# Editing a minibinder against a ribonucleotide reductase activator

Our target is the anaerobic ribonucleoside-triphosphate reductase-activating protein from Bacillaceae. The site is a group of helices and adjoining loops, where hydrophobic side chains lie among charged ones. Every structure and binding change we discuss comes from computation, with none observed in an experiment.

The target: MKILSLMHDSIVDGPGLRTVIFFAGCPHACPGCHNPESWSQANGRDYSVDELITIIDDYPMNNMTFSGGEPMIQAKDILPLATALKLSGKTIWCYTGYTYEWLIDYGSREQRELLKFVDVLVDGPFIERLKDSTLLFRGSSNQRLLTLENGEIGKVNRYAFI

Our 77-residue starting binder: MRTNYATLQVVKESSDGRDLYAGRAKDEDGRTIYSYAFHSDDSDDPDDYEGRAYDSHANEYDAEADGDDLTFRRVWR

A model of the two together, with the target as the first chain:
């Protein structure tokens, strides 16, 4: 799978200390994007699941955040990684420029299956005119923090107050 | 037919009991196989699970739910 970088010990990409994977490739090309280098997969390096798990295991207290460009365009490759991470007891936050509804209605089989591994989906494109630097864990007010159960919006939103 | 078996455990609970199960196995060549099972989205049957299995390079394996048990099989290509 194509990855730009990993950031360890992040406190701004979800609760607690998180290892953030910045995936390469993004079809959204949002105006004002903070990471325009993420739009091309060619800027990423190839990693196997085994290589990533070795790196992540050096930070055993950290939970996981999927970010970067668009994680969902690599959903098939991410599925075995997400399985390994769940077997290690990790929570998974996932940023996406898609909406939850789009993924359910139009997403691939692998994209919908990946949602079943995600604990919180941060959905929606960055929209510069809606930018709000006071927001926690998102850049623009159209984006949502969605607690998922079995790939569906759950009854309890633990992150409504953060 | 040859069957690889993985012990699956609950790795993500759901409030309606539609839990996510996952496991690891080794194939005959020592390759790690990551398997998971989830409750079928179209079914009201609480025992209706679908299974998937991938290796470390996202190659897919044949996986089945069989009644109350979860199994998967390597399909030779």
């Amino acid at each position: 799978m194509k990855i730009l970088s990993l950031m360890h010990d992040s406190i701004v990409d979800g609760p607690g200390l998180r290892t953030v994977i910045f995936f390469a490739g993004c079809p959204h090309a949002c105006p004002g994007c903070h990471n325009p280098e993420s739009w091309s997969q060619a800027n990423g390096r190839d990693y196997s699941v085994d290589e990533l798990i070795t790196i992540i295991d050096d930070y055993p207290m950290n939970n996981m955040t999927f970010s970067g460009g668009e994680p969902m365009i690599q959903a098939k490759d991410i599925l075995p990684l997400a399985t390994a991470l769940k077997l290690s007891g990790k929570t998974i936050w996932c940023y996406t420029g898609y909406t939850y509804e789009w993924l359910i209605d139009y997403g691939s089989r692998e994209q919908r299956e990946l949602l079943k591994f995600v604990d919180v989906l941060v959905d929606g494109p960055f929209i510069e005119r809606l930018k709000d630097s006071t927001l926690l864990f998102r850049g623009s007010s159209n984006q949502r923090l969605l607690t998922l159960e079995n790939g569906e919006i759950g009854k309890v939103n633990r992150y409504a107050f953060i | 037919m040859r069957t690889n078996y993985a012990t699956l455990q609950v790795v993500k609970e759901s409030s309606d009991g539609r839990d996510l199960y996952a496991g690891r196995a080794k194939d005959e060549d020592g390759r790690t196989i990551y398997s998971y099972a989830f409750h079928s989205d179209d079914s009201d049957d609480p025992d209706d699970y679908e299974g998937r299995a991938y290796d470390s390079h996202a190659n897919e394996y044949d996986a089945e739910a069989d009644g109350d048990d979860l199994t998967f099989r390597r399909v030779w290509r």

The binder meets the site with four strands and their loops. Each round edits the best design so far and is compared with it.

## L20->K and R52->T

We begin with binder L20, on strand 2, which rests against target F117, and R52, on strand 4, which forms a salt bridge with target E113 beside R109. The result is a large predicted loss, with no reliable placement of the binder. Putting a charge against phenylalanine and removing one near glutamate could both cost.

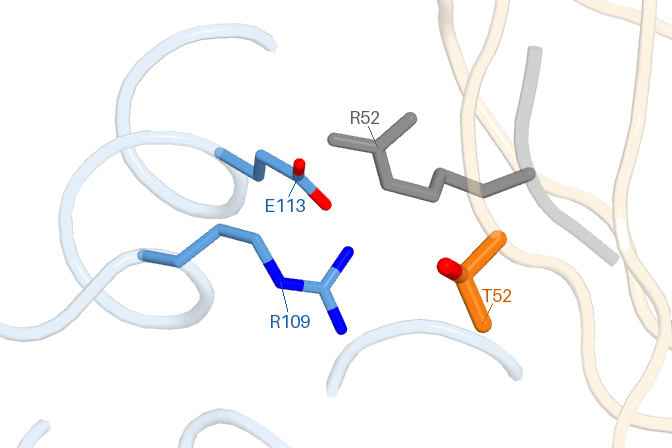
R52->T on the earlier pose near target R109 and E113, with the old side chain gray, the new orange and target residues blue. Only one of the repeated predictions is pictured each time, with dashes for its possible hydrogen bonds; the description keeps to bonds found in a majority of the models.

## K12->E and Y36->G

Binder K12, on strand 1, touches target F117 and D119 and hydrogen-bonds to the L148 backbone. Y36, on strand 3, covers target L79 and F117 and hydrogen-bonds to E113. This variant is a far poorer predicted binder, and its position is uncertain. Glutamate may repel D119, while glycine supplies no covering ring.

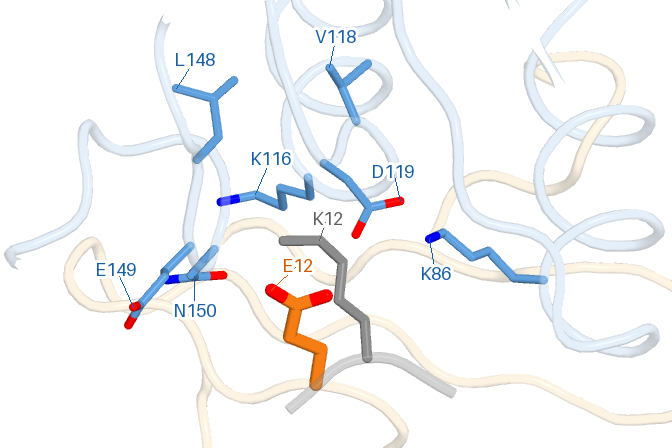
K12->E on the earlier pose, near target K116, D119 and L148.

## F38->Q and R52->K

Binder F38, on strand 3, lies against target E113 and K116, while R52 pairs with E113. Changing both is predicted to be harmless, and we keep the starting design. Q38 touches and hydrogen-bonds to K116. K52 stays near R109 without the salt bridge, so that bridge seems dispensable, at least alongside Q38.

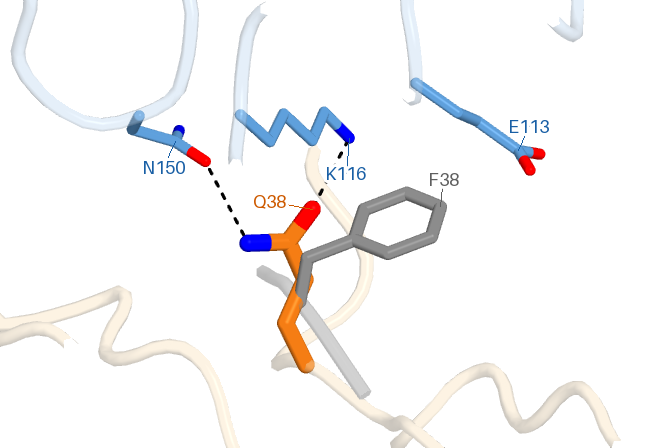
F38->Q with target E113, K116 and N150.

## G23->V and S35->P

Binder G23, on strand 2, grazes target T83 and L87; S35, on strand 3, grazes T83. These edits are expected to reduce affinity sharply, and no dependable complex emerges. Proline removes a backbone hydrogen-bond donor from a strand, and valine may not fit where glycine does.

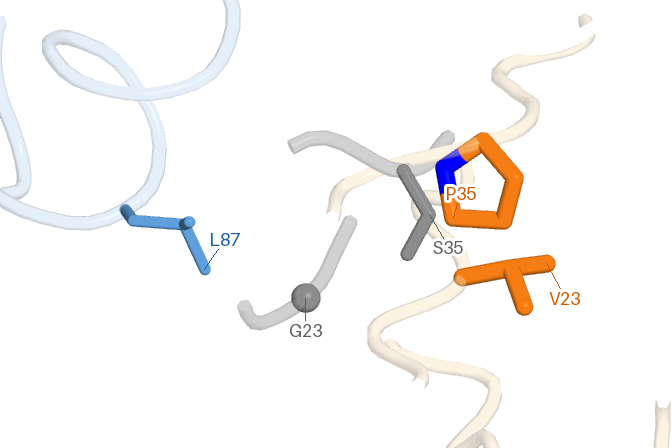
G23->V and S35->P on the earlier pose, near target L87.

## G23->A and N59->R

Here binder G23, at the edge of target T83 and L87, changes along with N59, a loop residue without lasting target contact. The pair is far inferior by the score, again without a trustworthy placement. Perhaps even a methyl group crowds position 23, although R59 could be responsible.

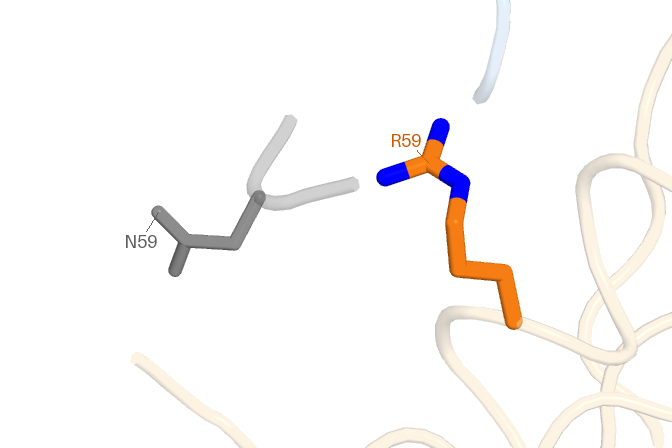
N59->R on the earlier pose, with no target residue close enough to show.

## Y36->W and W76->Y

Binder Y36 contacts target L79, F117 and E113, whereas W76, on strand 6, lies off the interface. We get a large predicted loss. W36 keeps L79 and F117 and reaches T83, but the hydrogen bond to E113 disappears, as does binder D41's salt bridge with target K116. Tyrosine's shape and hydroxyl may suit this spot better.

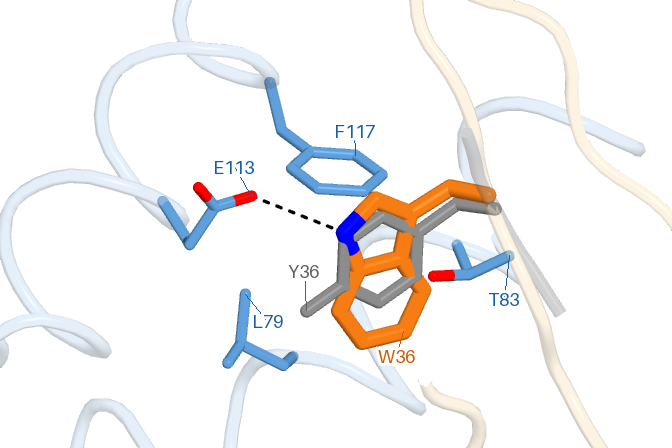
Y36->W with target L79, T83, E113 and F117.

## Y34->D and S56->Y

Binder Y34, on strand 3, spans target V49, P80, T83 and A84, and loop residue S56 hydrogen-bonds to target D50. The edits are predicted to be very harmful. D34 holds no lasting contact, and Y56 merely brushes P80. A short acid is probably a poor replacement for a ring on this largely nonpolar patch.

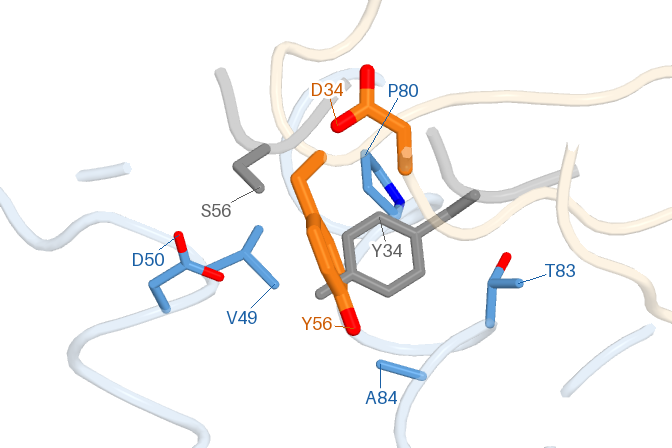
Y34->D and S56->Y with target V49, D50, P80, T83 and A84.

## S35->V and F72->R

Binder S35 only skims target T83, and F72, on strand 6, has no regular target partner. This time we see a predicted gain, and both edits are carried forward. V35 still skims T83 and R72 stays off the interface, so their contacts offer no explanation. Valine's preference for strands may steady the sheet, but neither edit is tested alone.

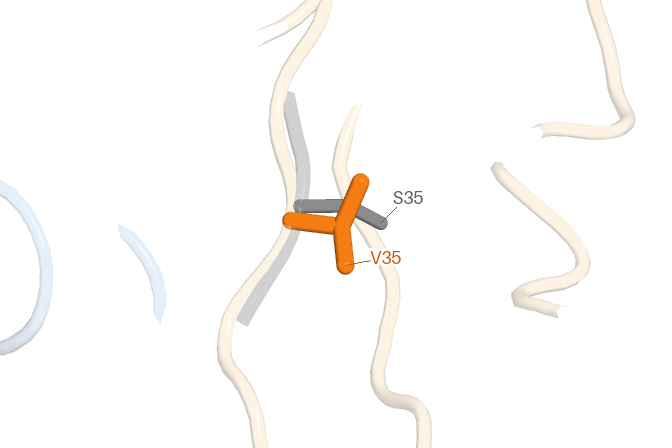
S35->V, with no target residue close enough to show.

## Y36->R and A58->G

Binder Y36 sits over target L79 and F117 beside E113, and loop residue A58 touches target D77. The variant is a much poorer predicted binder. R36 retains both hydrophobic neighbors and forms a salt bridge with E113, but binder R52 loses its packing against R109 and E113. G58 only grazes K76. The two arginines may compete for one glutamate.

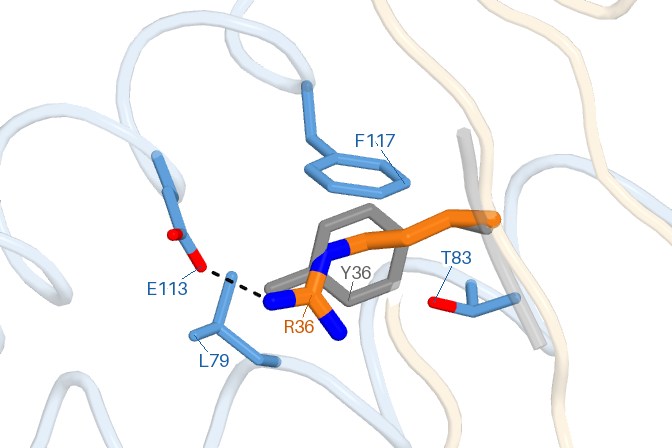
Y36->R with target L79, T83, E113 and F117.

## G23->D and Y34->Q

Binder G23 borders target T83 and L87. Y34 covers the patch around target P80 and now also hydrogen-bonds to D50. Replacing them gives a large predicted loss and no credible complex. Both positions have featured in earlier losses, consistent with a need for glycine at one and a ring at the other.

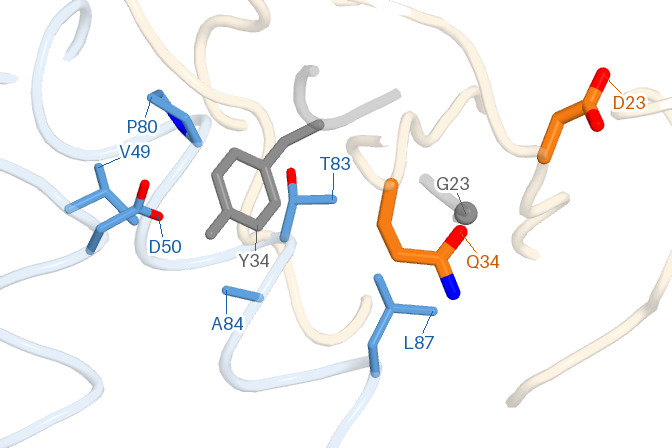
G23->D and Y34->Q on the earlier pose, near target V49, D50, P80 and L87.

## A22->I and D41->L

Binder A22, on strand 2, touches target L87, and loop residue D41 pairs with target K116. The change is expected to reduce affinity. I22 reaches T83 and K86 as well as L87, but L41 cannot form the salt bridge, and binder V11 and K12 lose packing contacts. The added bulk may push strand 1 away.

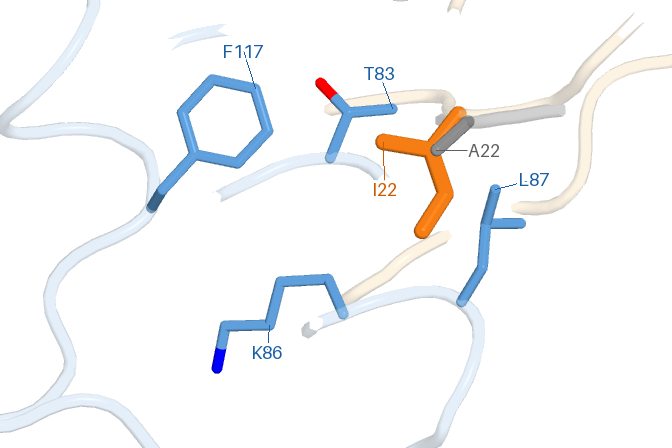
A22->I with target T83, K86, L87 and F117.

## F38->P and Y54->H

Binder F38 meets target E113 and K116. Y54, on strand 4, lies across target K76, L79 and P80 and now hydrogen-bonds to R109. The variant is far inferior by the score. The binder shifts, P38 scarcely reaches its partners, and H54 keeps only K76. Since glutamine is tolerated at 38, proline's backbone constraint or histidine's smaller ring is the likelier cause.

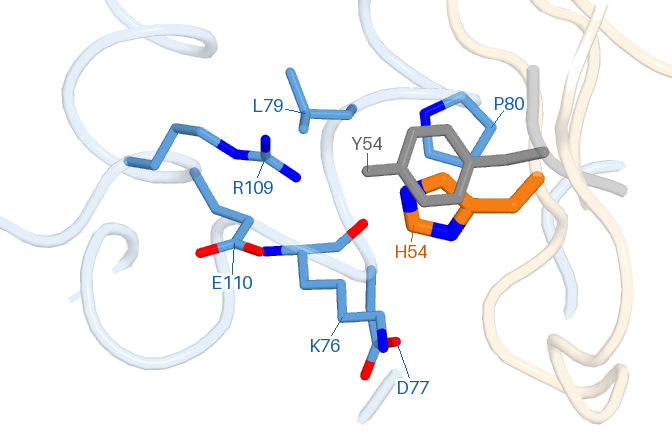
Y54->H with target K76, L79, P80 and R109.

## V11->A and R52->Q

Binder V11, on strand 1, nestles against target K86 and L87, and R52 bridges to E113. A large predicted loss follows, leaving the binding position unresolved. Alanine offers less nonpolar surface, and glutamine, unlike the tolerated lysine, removes the positive charge at 52. Either could matter.

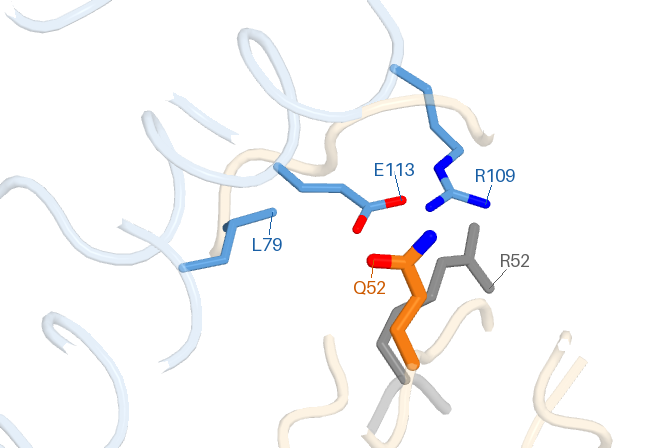
R52->Q on the earlier pose, near target L79, R109 and E113.

## K12->G and A22->L

Binder K12 touches target F117, bonds to the L148 backbone and now forms a salt bridge with D119; A22 touches target L87. These edits are predicted to be very harmful. The binder moves, and neither new residue holds a contact. Losing lysine's anchoring and crowding position 22 are both plausible causes.

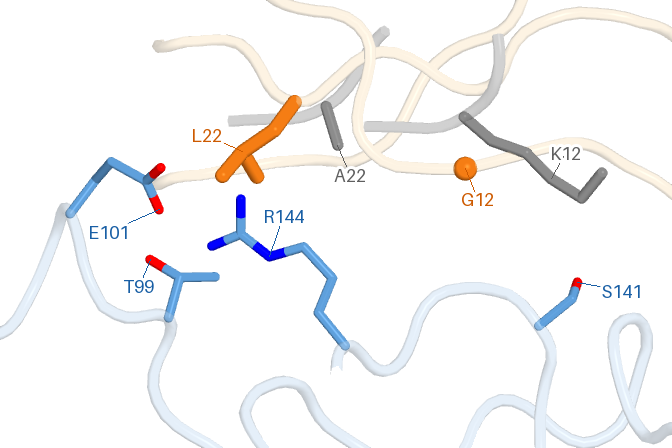
K12->G and A22->L with the old binder laid onto the new pose, near target T99, E101, S141 and R144.

## A22->M and E60->Y

Binder A22 sits against target L87, and loop residue E60 forms a salt bridge with target R109. We obtain a far poorer predicted binder whose placement is unreliable. Methionine may be too large here, and tyrosine gives up the charge pairing.

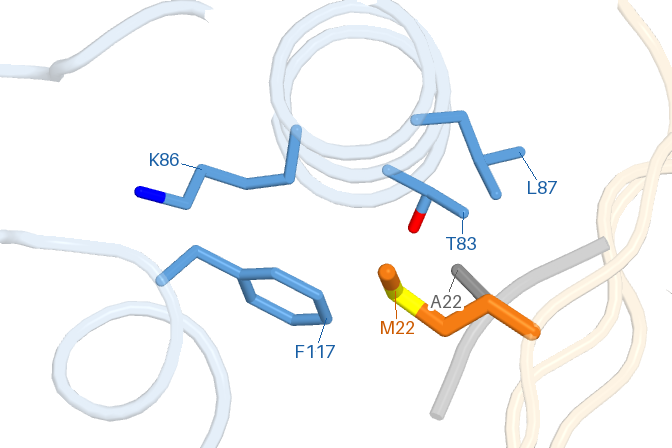
A22->M with target T83, K86, L87 and F117.

## R24->W and R52->E

Binder R24, on strand 2, leans on target L87, while R52 lies between target R109 and E113. Affinity is expected to drop steeply, and no convincing complex forms. E52 could attract R109 but would face E113's like charge; the bulky tryptophan may also interfere.

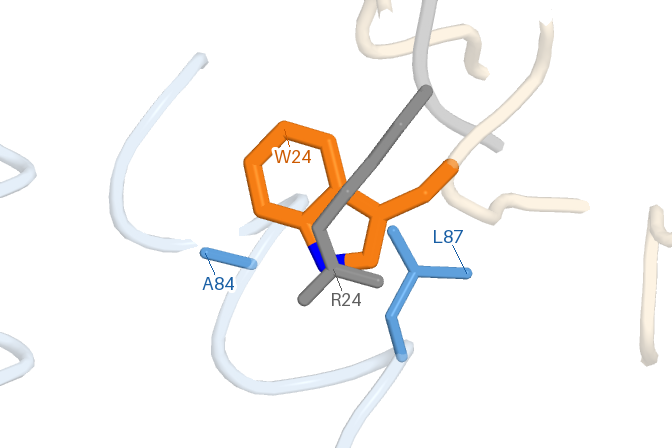
R24->W on the earlier pose, near target A84 and L87.

## A22->Q and D41->T

We return to binder A22, against target L87, and D41, paired with target K116. The outcome is a large predicted loss. Q22 touches L87 and F117, T41 has no lasting partner, and binder K12 loses its packing against D119. As with isoleucine, extra reach at 22 apparently fails to offset the disturbance nearby and the missing salt bridge.

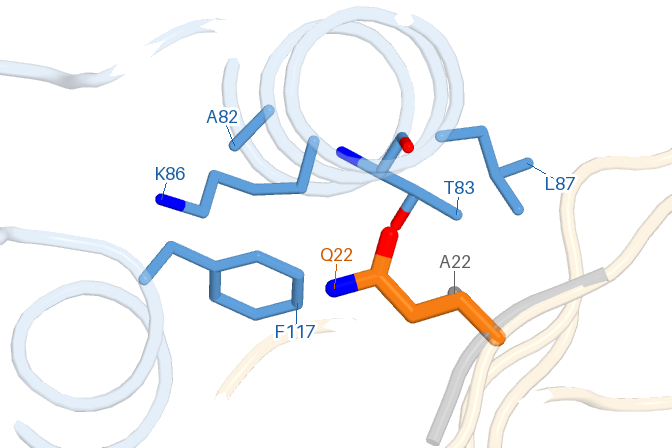
A22->Q with target T83, K86, L87 and F117.

## N4->V and R73->W

Neither binder N4, on strand 1, nor R73, on strand 6, has a persistent target contact. Together the edits are predicted to be helpful, and both are carried forward. The new residues also stay off the interface, so contacts do not explain the gain. Both are comfortable in strands and might stabilize the fold.

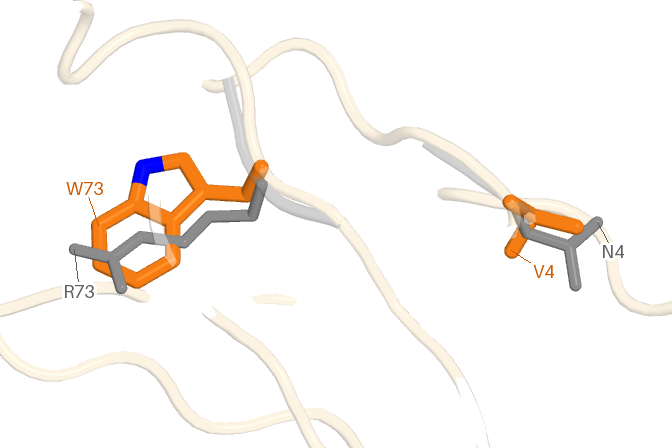
N4->V and R73->W, with no target residue close enough to show.

## V35->T and E60->D

Binder V35 brushes target T83, and E60 pairs with target R109. The change is predicted to be harmless, and the best design so far stays in place. T35, branched like valine, still brushes T83. The shorter D60 pairs with K76 instead, suggesting that either basic partner will serve.

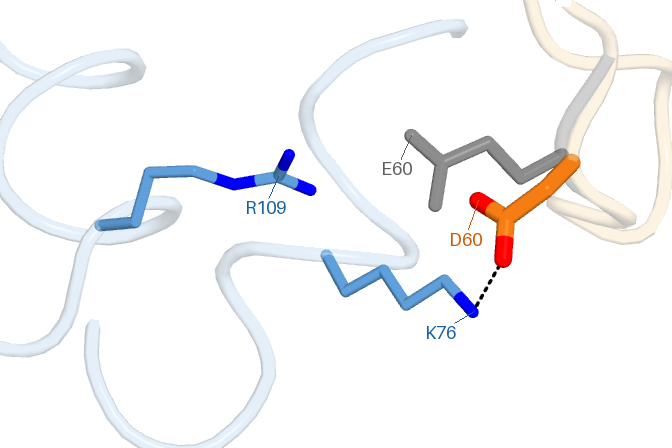
E60->D with target K76 and R109.

## What this target wants

The best design overall carries N4->V, S35->V, F72->R and R73->W. It is a far better predicted binder than the start, with a confidently modelled interface.

Its sequence: MRTVYATLQVVKESSDGRDLYAGRAKDEDGRTIYVYAFHSDDSDDPDDYEGRAYDSHANEYDAEADGDDLTRWRVWR

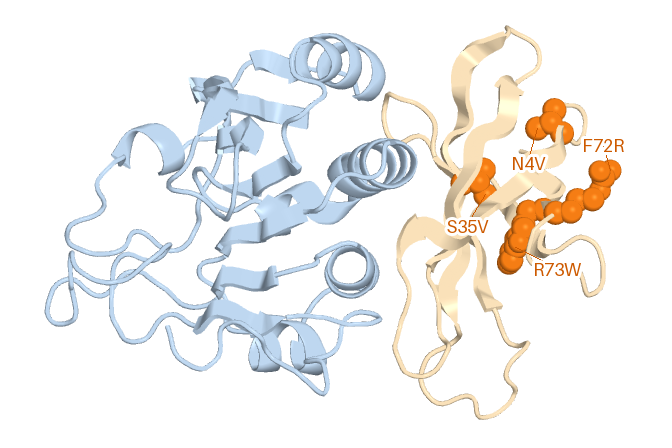
The final complex, with the target pale blue, the binder pale orange and the changed side chains as orange spheres.

The predictions favor keeping binder tyrosines 34, 36 and 54 over the target surface formed by V49, L79, P80 and F117. Around them, they favor nonpolar V11 and L20 against target L87 and F117, and small residues at binder positions 22 and 23.

At the rim, they favor complementary charges: binder K12 near target D119, D41 near K116, a basic residue at 52 near E113, and an acid at 60 near R109 or K76. Binder position 38 appears to accept glutamine, and 35 suits valine or threonine.

They disfavor strand prolines, charge reversals and extra bulk near target L87. Because every edit comes in a pair, these individual preferences remain inferences. Both predicted gains come from leaving the main contact residues intact and editing the supporting strands.